Scientist: This site on an Actinomycetes cytidine deaminase mixes aromatic rings and backbone groups with charges of both signs. How does a 63-residue minibinder cover the greasy parts while satisfying the polar ones?

The target sequence is: MLEKIERRLVAAAEAVVRSPSTGDAHTVAAAAMDANGDIYSGVNVFHFTGGPCAELVVIGSAAAANAPPLITIVAVGDGDRGVIAPCGRCRQVMLDLHPDVFVIVPTGDGQLAAKPVRELLPFGYVARTGSTAPRVVYFHPRHYDTISSGLKTATVRFQDSVQTGPAVFVFDDGESIRRLDAVVEKVESRRLDHLTEEDAHHEAAARQRRPARRHQNPVPHAGRRGRGRRRYVPADSNIGPRPPTLGRATLQP

The starting binder is: GLTEEDEKFVNEADDDMMDNADELSKEKVEATIEVLEKIHKKYPNKKFILQYLMEYKDKLKTF

Backbone model:
Amino acid sequence: MLEKIERRLVAAAEAVVRSPSTGDAHTVAAAAMDANGDIYSGVNVFHFTGGPCAELVVIGSAAAANAPPLITIVAVGDGDRGVIAPCGRCRQVMLDLHPDVFVIVPTGDGQLAAKPVRELLPFGYVARTGSTAPRVVYFHPRHYDTISSGLKTATVRFQDSVQTGPAVFVFDDGESIRRLDAVVEKVESRRLDHLTEEDAHHEAAARQRRPARRHQNPVPHAGRRGRGRRRYVPADSNIGPRPPTLGRATLQP
Amino acid sequence: GLTEEDEKFVNEADDDMMDNADELSKEKVEATIEVLEKIHKKYPNKKFILQYLMEYKDKLKTF
Repeated sequence: MLEKIERRLVAAAEAVVRSPSTGDAHTVAAAAMDANGDIYSGVNVFHFTGGPCAELVVIGSAAAANAPPLITIVAVGDGDRGVIAPCGRCRQVMLDLHPDVFVIVPTGDGQLAAKPVRELLPFGYVARTGSTAPRVVYFHPRHYDTISSGLKTATVRFQDSVQTGPAVFVFDDGESIRRLDAVVEKVESRRLDHLTEEDAHHEAAARQRRPARRHQNPVPHAGRRGRGRRRYVPADSNIGPRPPTLGRATLQP
Repeated sequence: GLTEEDEKFVNEADDDMMDNADELSKEKVEATIEVLEKIHKKYPNKKFILQYLMEYKDKLKTF
């Protein structure tokens, strides 16, 4: 059920929870993998004043190491409890700081699965507009060579509101991961009818980061192959990028 | 890994959205979502499958 790389992460958390440093104050270990494949681990701090869960300690450790975004996280309880699901606070923190992370959880049939954090906290609280965690986009590994060489341009829409800034493309074959650096850009679009132009808002799109072209650039198509990926989006939602304006040509005021 | 049939479907759905999104009908998008949801349930750890499912659901909103 779990991929090899995910089993490595579970094993890392299991090793920590069995270490001599665990005790009454430290009953859960967590491990997380970042977009480079590096692993961070830690234990909870139990205290009546409200100490952090193991997942929060690991998130803090990854941040202190200046890690790229986390892609997978797991927690393991002491006393042979095995993998445990995250508490509600940890789900909210993960959704806010690592919105694309997968969490390894028990599925109730004696098996484990990695689930996107959004599935673990539907209708989560949205406390902030404008501020962003870096985003992660997952591709089938078959695309790595063509995207990295520039033979194929990849553009991906986000369903939620995001800010411009760094992102990563991740290619996970279950044994190892590869990444490409990307940038979230706003994609401007225009509806044909006048009611949407004033409120038109553009969803962000992640695009592979490319070096600047040297010389007096020839035609700008040098970094792209085939059709462009720029897509029309409505103001506050994620949209398929075909020009809905073609289907709305009859709506000219 | 994925069965040959499931992998072929996922790769074709990905290629259609990446290369031919403007030519996808509402009916094709709906049918693709239904199959991708079944495949996602079989392979919940394959992160790219969920990514493609979400892109198709976004496309559906444009009709």

Colleague: The structures and binding outcomes here are all computational estimates, with nothing measured. Initially, binder helix 1 lies against target H140, R142 and H143, a loop meets the target's N-terminus, and helix 3 crosses target F102 and V137 to F139.

Scientist: Each round builds on the best design so far. What does I39L do in helix 2?

Colleague: Predicted affinity is essentially unchanged. Neither isomer keeps a steady hold on the target, and I39 stays.

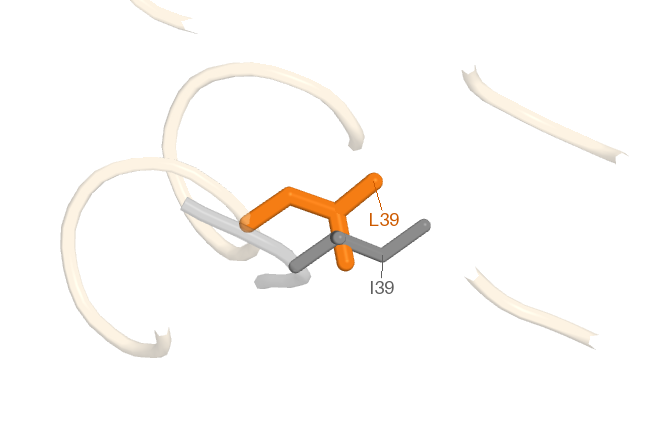
I39L, with the old side chain gray and the new one orange; target residues, blue in close-ups, are too distant to appear here. Only one of the repeated predictions is pictured each time, with dashes for its possible hydrogen bonds; some don't hold up in repeat predictions, and the text doesn't count them.

Scientist: And L50W, in helix 3?

Colleague: Predicted affinity rises sharply. Leucine rests against target F102 and P116; tryptophan keeps both and also reaches R118 and Y138. The binder shifts, its H40 hydrogen-bonding to target E119 and its Q51 to the backbone of target Y138. The broad indole probably covers surface that leucine cannot span. W50 is carried forward.

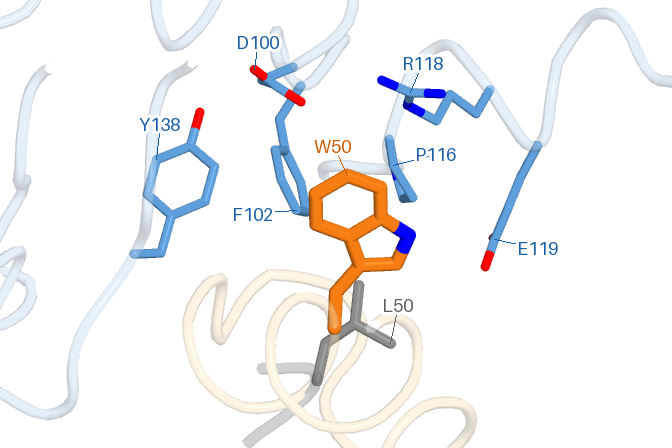
L50W among target F102, P116, R118 and Y138.

Scientist: What about M17D, in helix 1?

Colleague: This swap is expected to reduce affinity greatly. Methionine lies against target R157, whereas aspartate, in a shifted pose, meets target R227 and pairs with R230. Binder D19 loses its salt bridge to target K152. The new charge pair apparently cannot repay the rearrangement, so M17 remains.

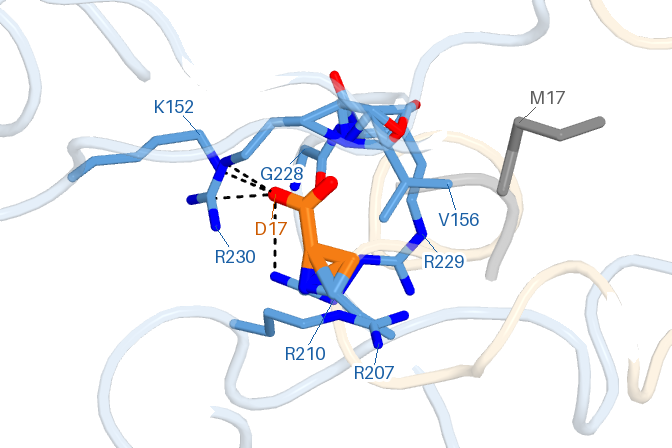
M17D near target K152, R229 and R230, with the old binder laid onto the new pose.

Scientist: Suppose E7D in helix 1 comes with F48R, Q51E and Y52A in helix 3.

Colleague: Predicted affinity falls steeply, and the set is dropped. Beforehand, binder E7 and Y52 hydrogen-bond to target H140, F48 covers target F139 to P141, and Q51 lies along target V137 and Y138. The variant cannot be placed reliably, so its contacts are unknown. Removing aromatic rings may contribute, but no swap is isolated.

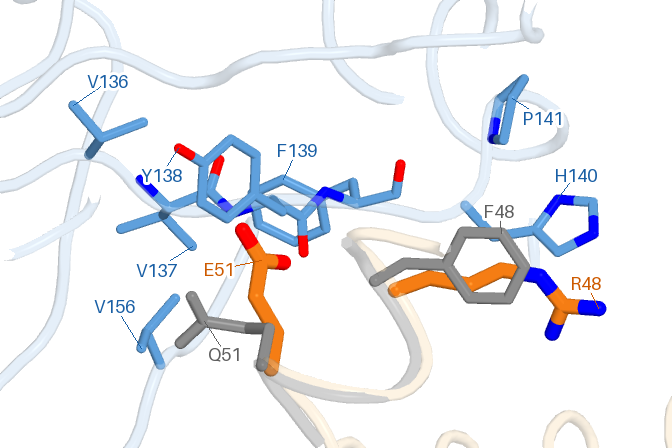
Q51E and F48R beside target V137 to P141, with the variant laid onto the earlier pose.

Scientist: How does N11L fare in helix 1?

Colleague: Predicted affinity holds about level, so N11 stays. Leucine trades asparagine's hydrogen bond to target R142 for packing across H140 and R142. As the pose moves, binder D14 and D15 lose their salt bridges to R142, while D15 picks up target H143 and K152. Gains and losses plausibly cancel.

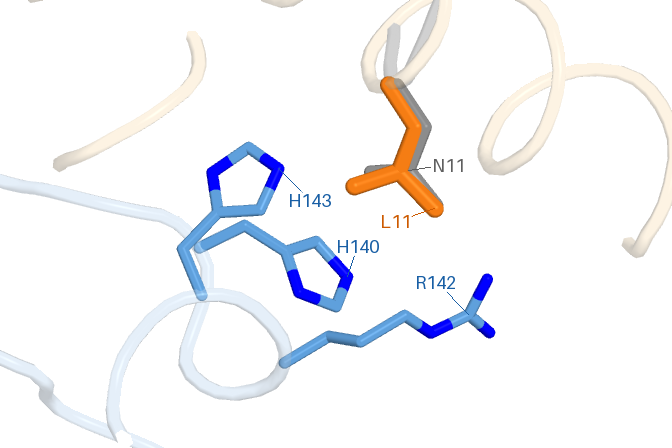
N11L near target H140, R142 and H143, with the old binder laid onto the new pose.

Scientist: And K61Q, near the end of helix 3?

Colleague: Little change in affinity is expected. Lysine touches target Q159 and glutamine has no lasting partner, suggesting that this contact contributes little here. K61 is retained.

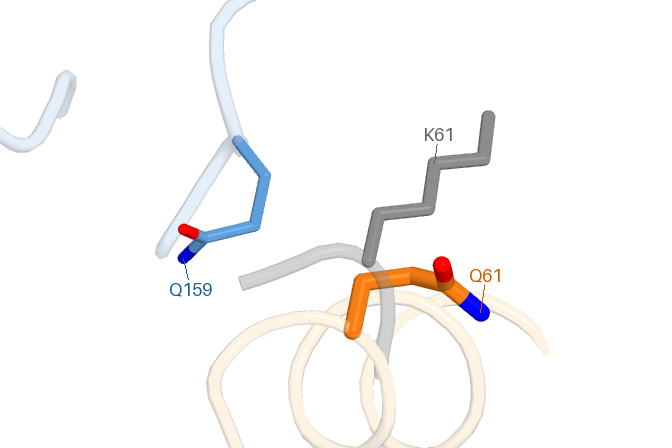
K61Q beside target Q159.

Scientist: What happens with H40F in helix 2?

Colleague: Predicted affinity falls. Both rings lean on target P116, but phenylalanine cannot make histidine's hydrogen bond to target E119. The pose also shifts, separating binder D19 from target K152. A polar ring seems better suited beside that carboxylate, and H40 stays.

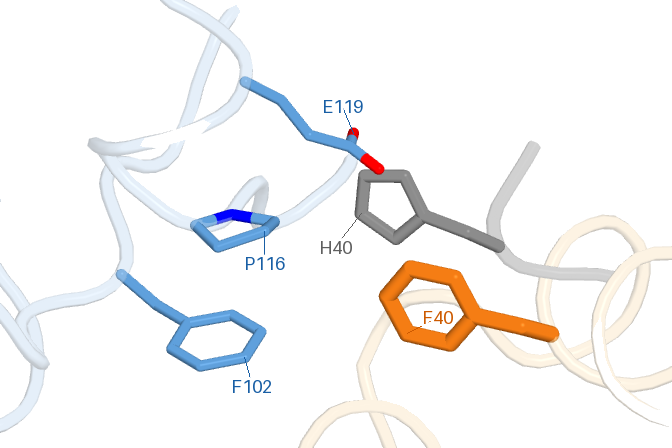
H40F with target F102, P116 and E119.

Scientist: What about pairing N11E and D19F in helix 1?

Colleague: Together they are expected to reduce affinity, and neither is kept. Glutamate still touches target R142 but lacks asparagine's hydrogen bond. Phenylalanine gives up the salt bridge to target K152 and, in an altered pose, sits against target E203. Either lost polar interaction could matter.

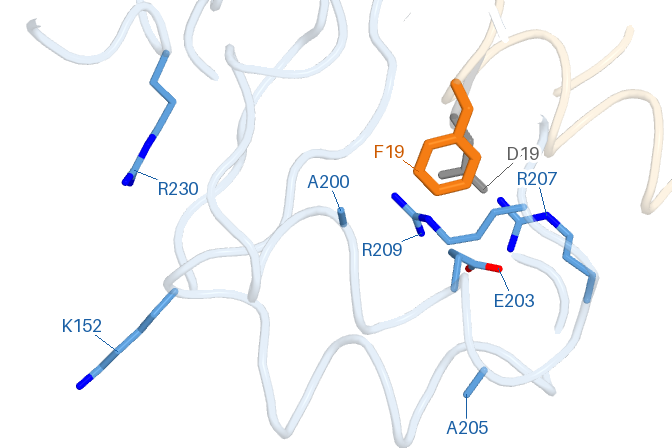
D19F near target K152 and E203.

Scientist: This round combines E4P and N11L in helix 1 with F48Y and E55N in helix 3. What follows?

Colleague: Predicted affinity rises, making this the best design so far. Position 4 has no steady contact either way, L11 adds packing against target H140, Y48 keeps phenylalanine's neighbours, and N55 only grazes target V156. Binder Y52 gains target F139, while D14 and D15 lose their bridges to target R142 and D15 turns to K152. N11L alone is neutral, so the other swaps probably contribute, though the contacts do not show which.

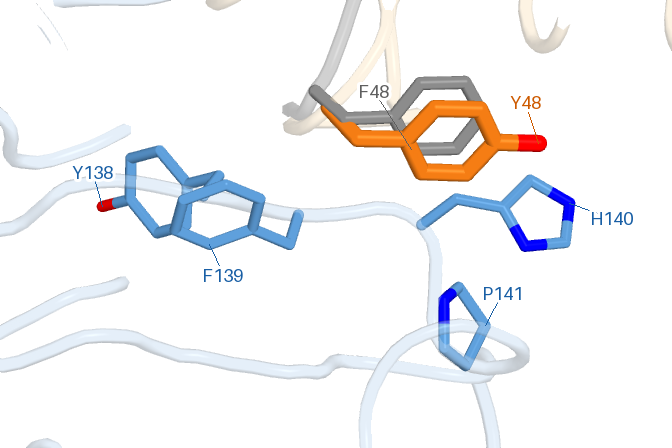
F48Y against target Y138, F139, H140 and P141.

Scientist: Then L11F in helix 1, with K41E in helix 2?

Colleague: The pair is expected to enhance affinity, and both are carried forward. F11 keeps leucine's packing against target H140 and R142 and adds a backbone hydrogen bond with R142. Binder D14 and D15 regain their bridges to that arginine, although E7 loses its bond to target H140. A flat ring may suit these planar side chains. Position 41 has no steady contact, but its charge reversal could also contribute.

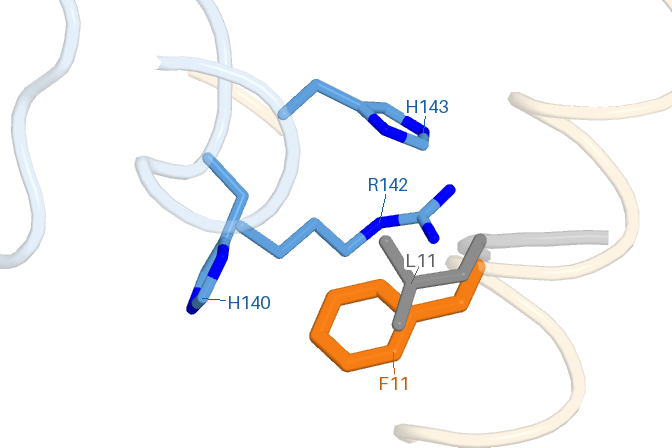
L11F beside target H140, R142 and H143.

Scientist: How about N45D and K46N in the loop, plus Q51L and D58E in helix 3?

Colleague: Predicted affinity falls a long way, and all are discarded. D45 keeps a bond to the backbone of target M1 but loses E6 and A114, and N46 forfeits the salt bridge to target E3. L51 loses the bond to the backbone of target Y138, while E58 still touches target Q159. A more negative loop probably suits the target's acidic N-terminal stretch poorly, though the swaps cannot be separated.

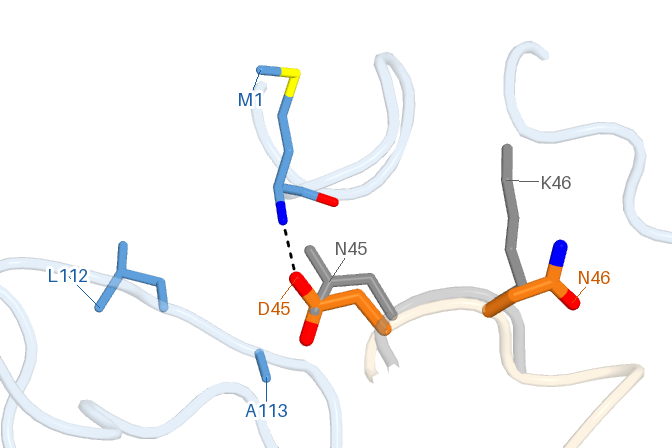
N45D and K46N near target M1, L112 and A113, with the old binder laid onto the new pose.

Scientist: And D15E in helix 1 with N45K in the loop?

Colleague: A large drop in affinity is predicted, so neither stays. The longer E15 leaves target R142 and H143 for K152, and binder D14 loses its R142 bridge too. K45 reaches target M1 and L2 but abandons E6, A113 and A114. Side-chain length and bonding geometry may matter as much as charge.

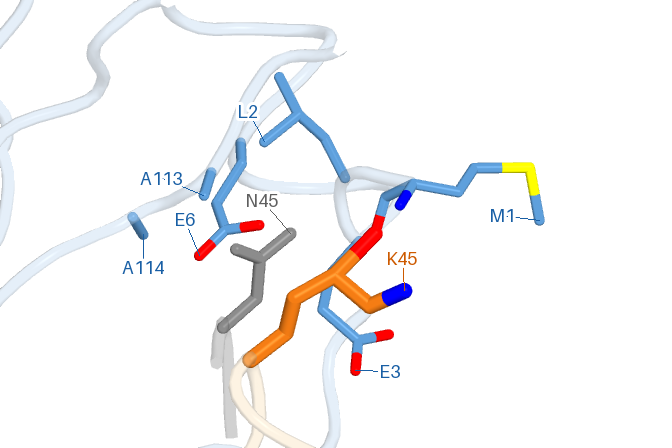
N45K among target M1, L2, E6 and A114.

Scientist: What of F11Y, D19N and D22P in helix 1, alongside Y52M in helix 3?

Colleague: They are expected to reduce affinity substantially and are set aside. Y11 adds target H143 but loses the backbone bond with R142, and neutral N19 merely brushes target K152. M52 surrenders tyrosine's contacts with target F139 and H140. Position 22 has no steady partner, though proline could disturb its helix. The shifted pose also breaks the bridges to target R142, leaving several possible causes.

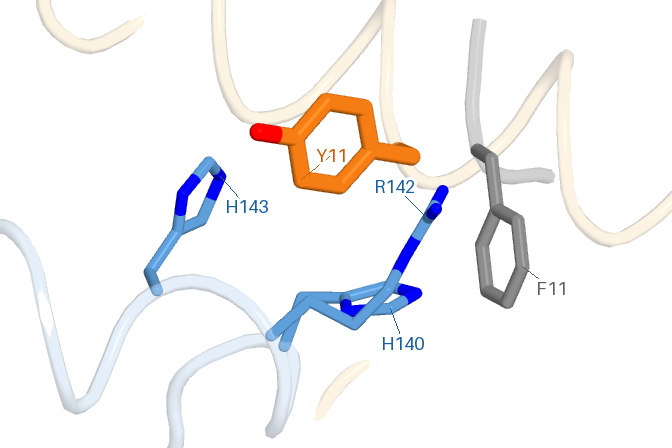
F11Y next to target H140, R142 and H143.

Scientist: Take F11D in helix 1 with Y48F, N55Q and D58E in helix 3.

Colleague: Predicted affinity falls, so the best design so far stands. D11 forms a salt bridge with target R142 but leaves H140. Q55 gains a bond to the backbone of target R157, and F48 and E58 preserve their predecessors' packing. Elsewhere, binder D15 loses its bond to target H143, and Y52 loses target F139. Perhaps the new polar contacts cannot offset the lost aromatic packing.

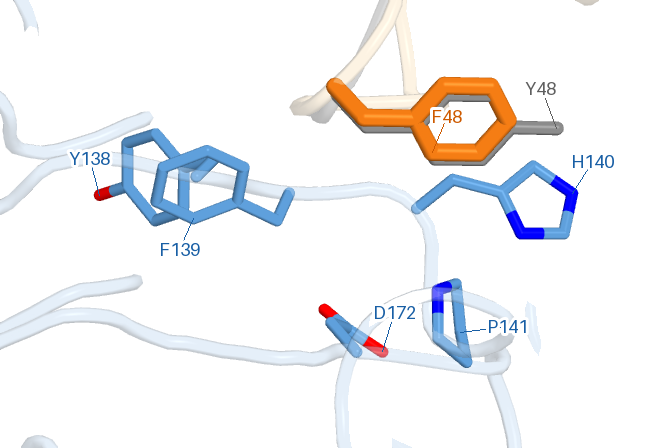
Y48F near target F139, H140 and D172.

Scientist: What does D15L do alone, in helix 1?

Colleague: Predicted affinity falls sharply. Leucine touches target H143 but can neither hydrogen-bond to it nor pair with R142. The pose moves, and binder F11 and D14 lose their polar links to R142 as well. D15 appears to hold this part of the helix in place, and it stays.

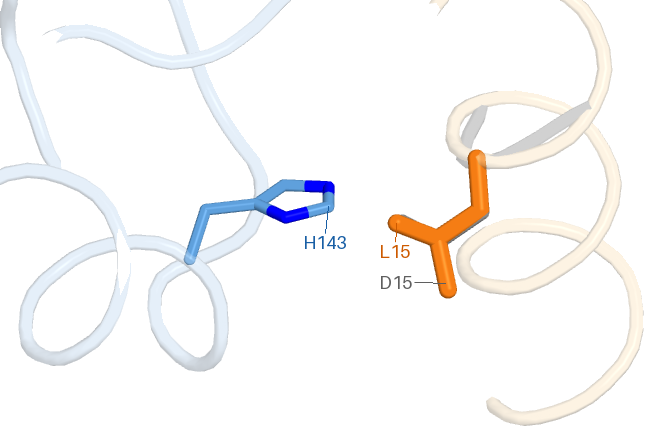
D15L beside target H143, with the old binder laid onto the new pose.

Scientist: And K47W with D58R, both in helix 3?

Colleague: That combination is expected to reduce affinity severely and is rejected. K47 lies along target I71, F102 and Y138 while bonding to T72 and D172; D58 sits by target Q159 and the like-charged D160. No trustworthy pose emerges for the variant. Tryptophan lacks lysine's charged tip, which may matter, but R58 could share responsibility.

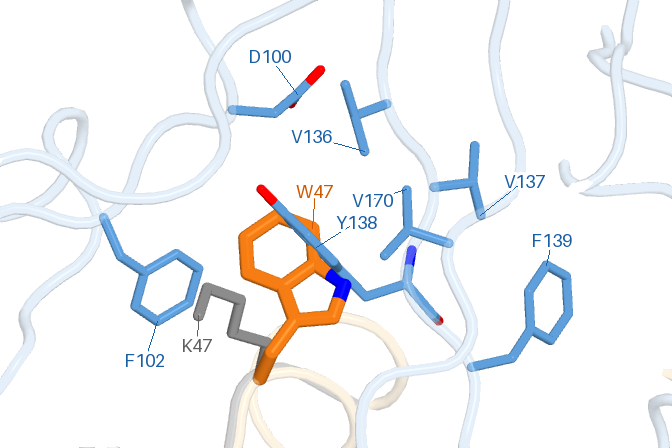
K47W near target F102 and Y138, with the variant laid onto the earlier pose.

Scientist: How does W50V behave in helix 3?

Colleague: Predicted affinity falls far. Valine retains target F102 and P116 but misses R118 and Y138, and the binder shifts, losing its salt bridges to target R142. With leucine also trailing tryptophan, this patch seems to reward a large ring. W50 remains.

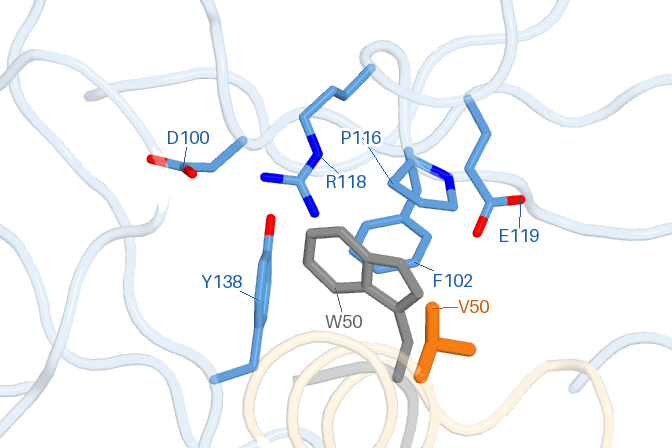
W50V among target F102, P116, R118 and Y138.

Scientist: What about Y48N with K61Q, in the same helix?

Colleague: A steep loss of affinity is predicted, and neither is adopted. N48 only skims target F139 and H140, where tyrosine sits snugly. Q61 loses target Q159 and a salt bridge to D160, and the displaced binder loses its bridges to target R142. The earlier neutral K61Q points toward the missing ring, although K61 has no D160 bridge to lose in that round.

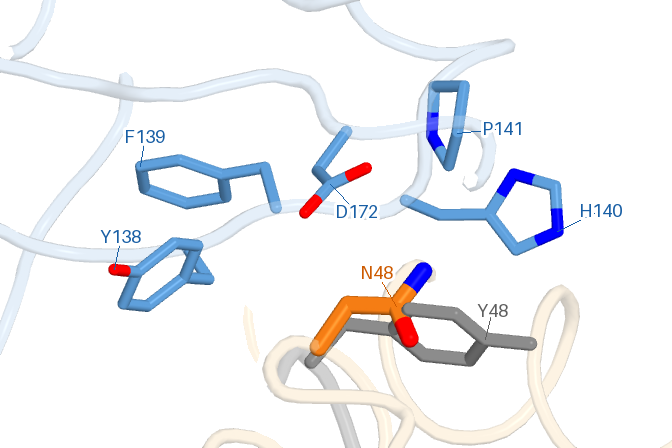
Y48N with target Y138 to P141 and D172.

Scientist: Which design comes out best overall?

Colleague: The one from the L11F and K41E round, carrying E4P, N11F, K41E, F48Y, L50W and E55N relative to the start. Its predicted affinity is far higher than the starting binder's, and its interface is modelled with confidence.

Its sequence is: GLTPEDEKFVFEADDDMMDNADELSKEKVEATIEVLEKIHEKYPNKKYIWQYLMNYKDKLKTF

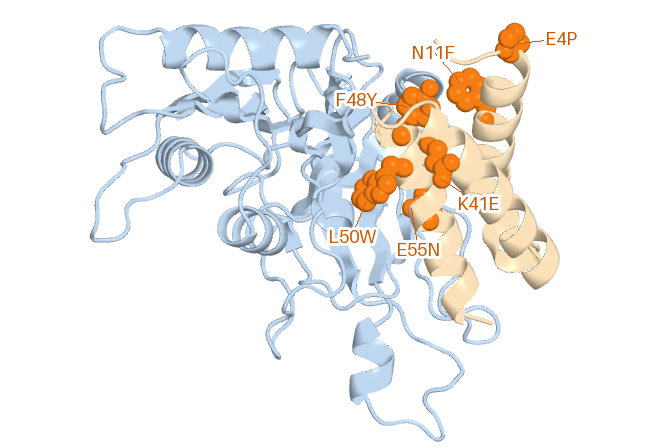
The whole final complex, with the target pale blue, the binder pale orange and side chains that differ from the start as orange spheres.

Scientist: So what does this target want from a binder?

Colleague: The predictions most clearly favor tryptophan at binder position 50, spanning target F102, P116, R118 and Y138, aspartate at 15 for target R142 and H143, histidine at 40 for target E119, and methionine over aspartate at 17. Combined swaps suggest, less firmly, phenylalanine at 11 and aromatic rings at 48 and 52 around target F139 to R142, hydrogen-bonding amides at 45 and 51, and lysine at 47 reaching target D172. The predictions argue against shrinking those rings, making the binder's loop more acidic, or replacing well-paired polar groups with hydrophobic ones.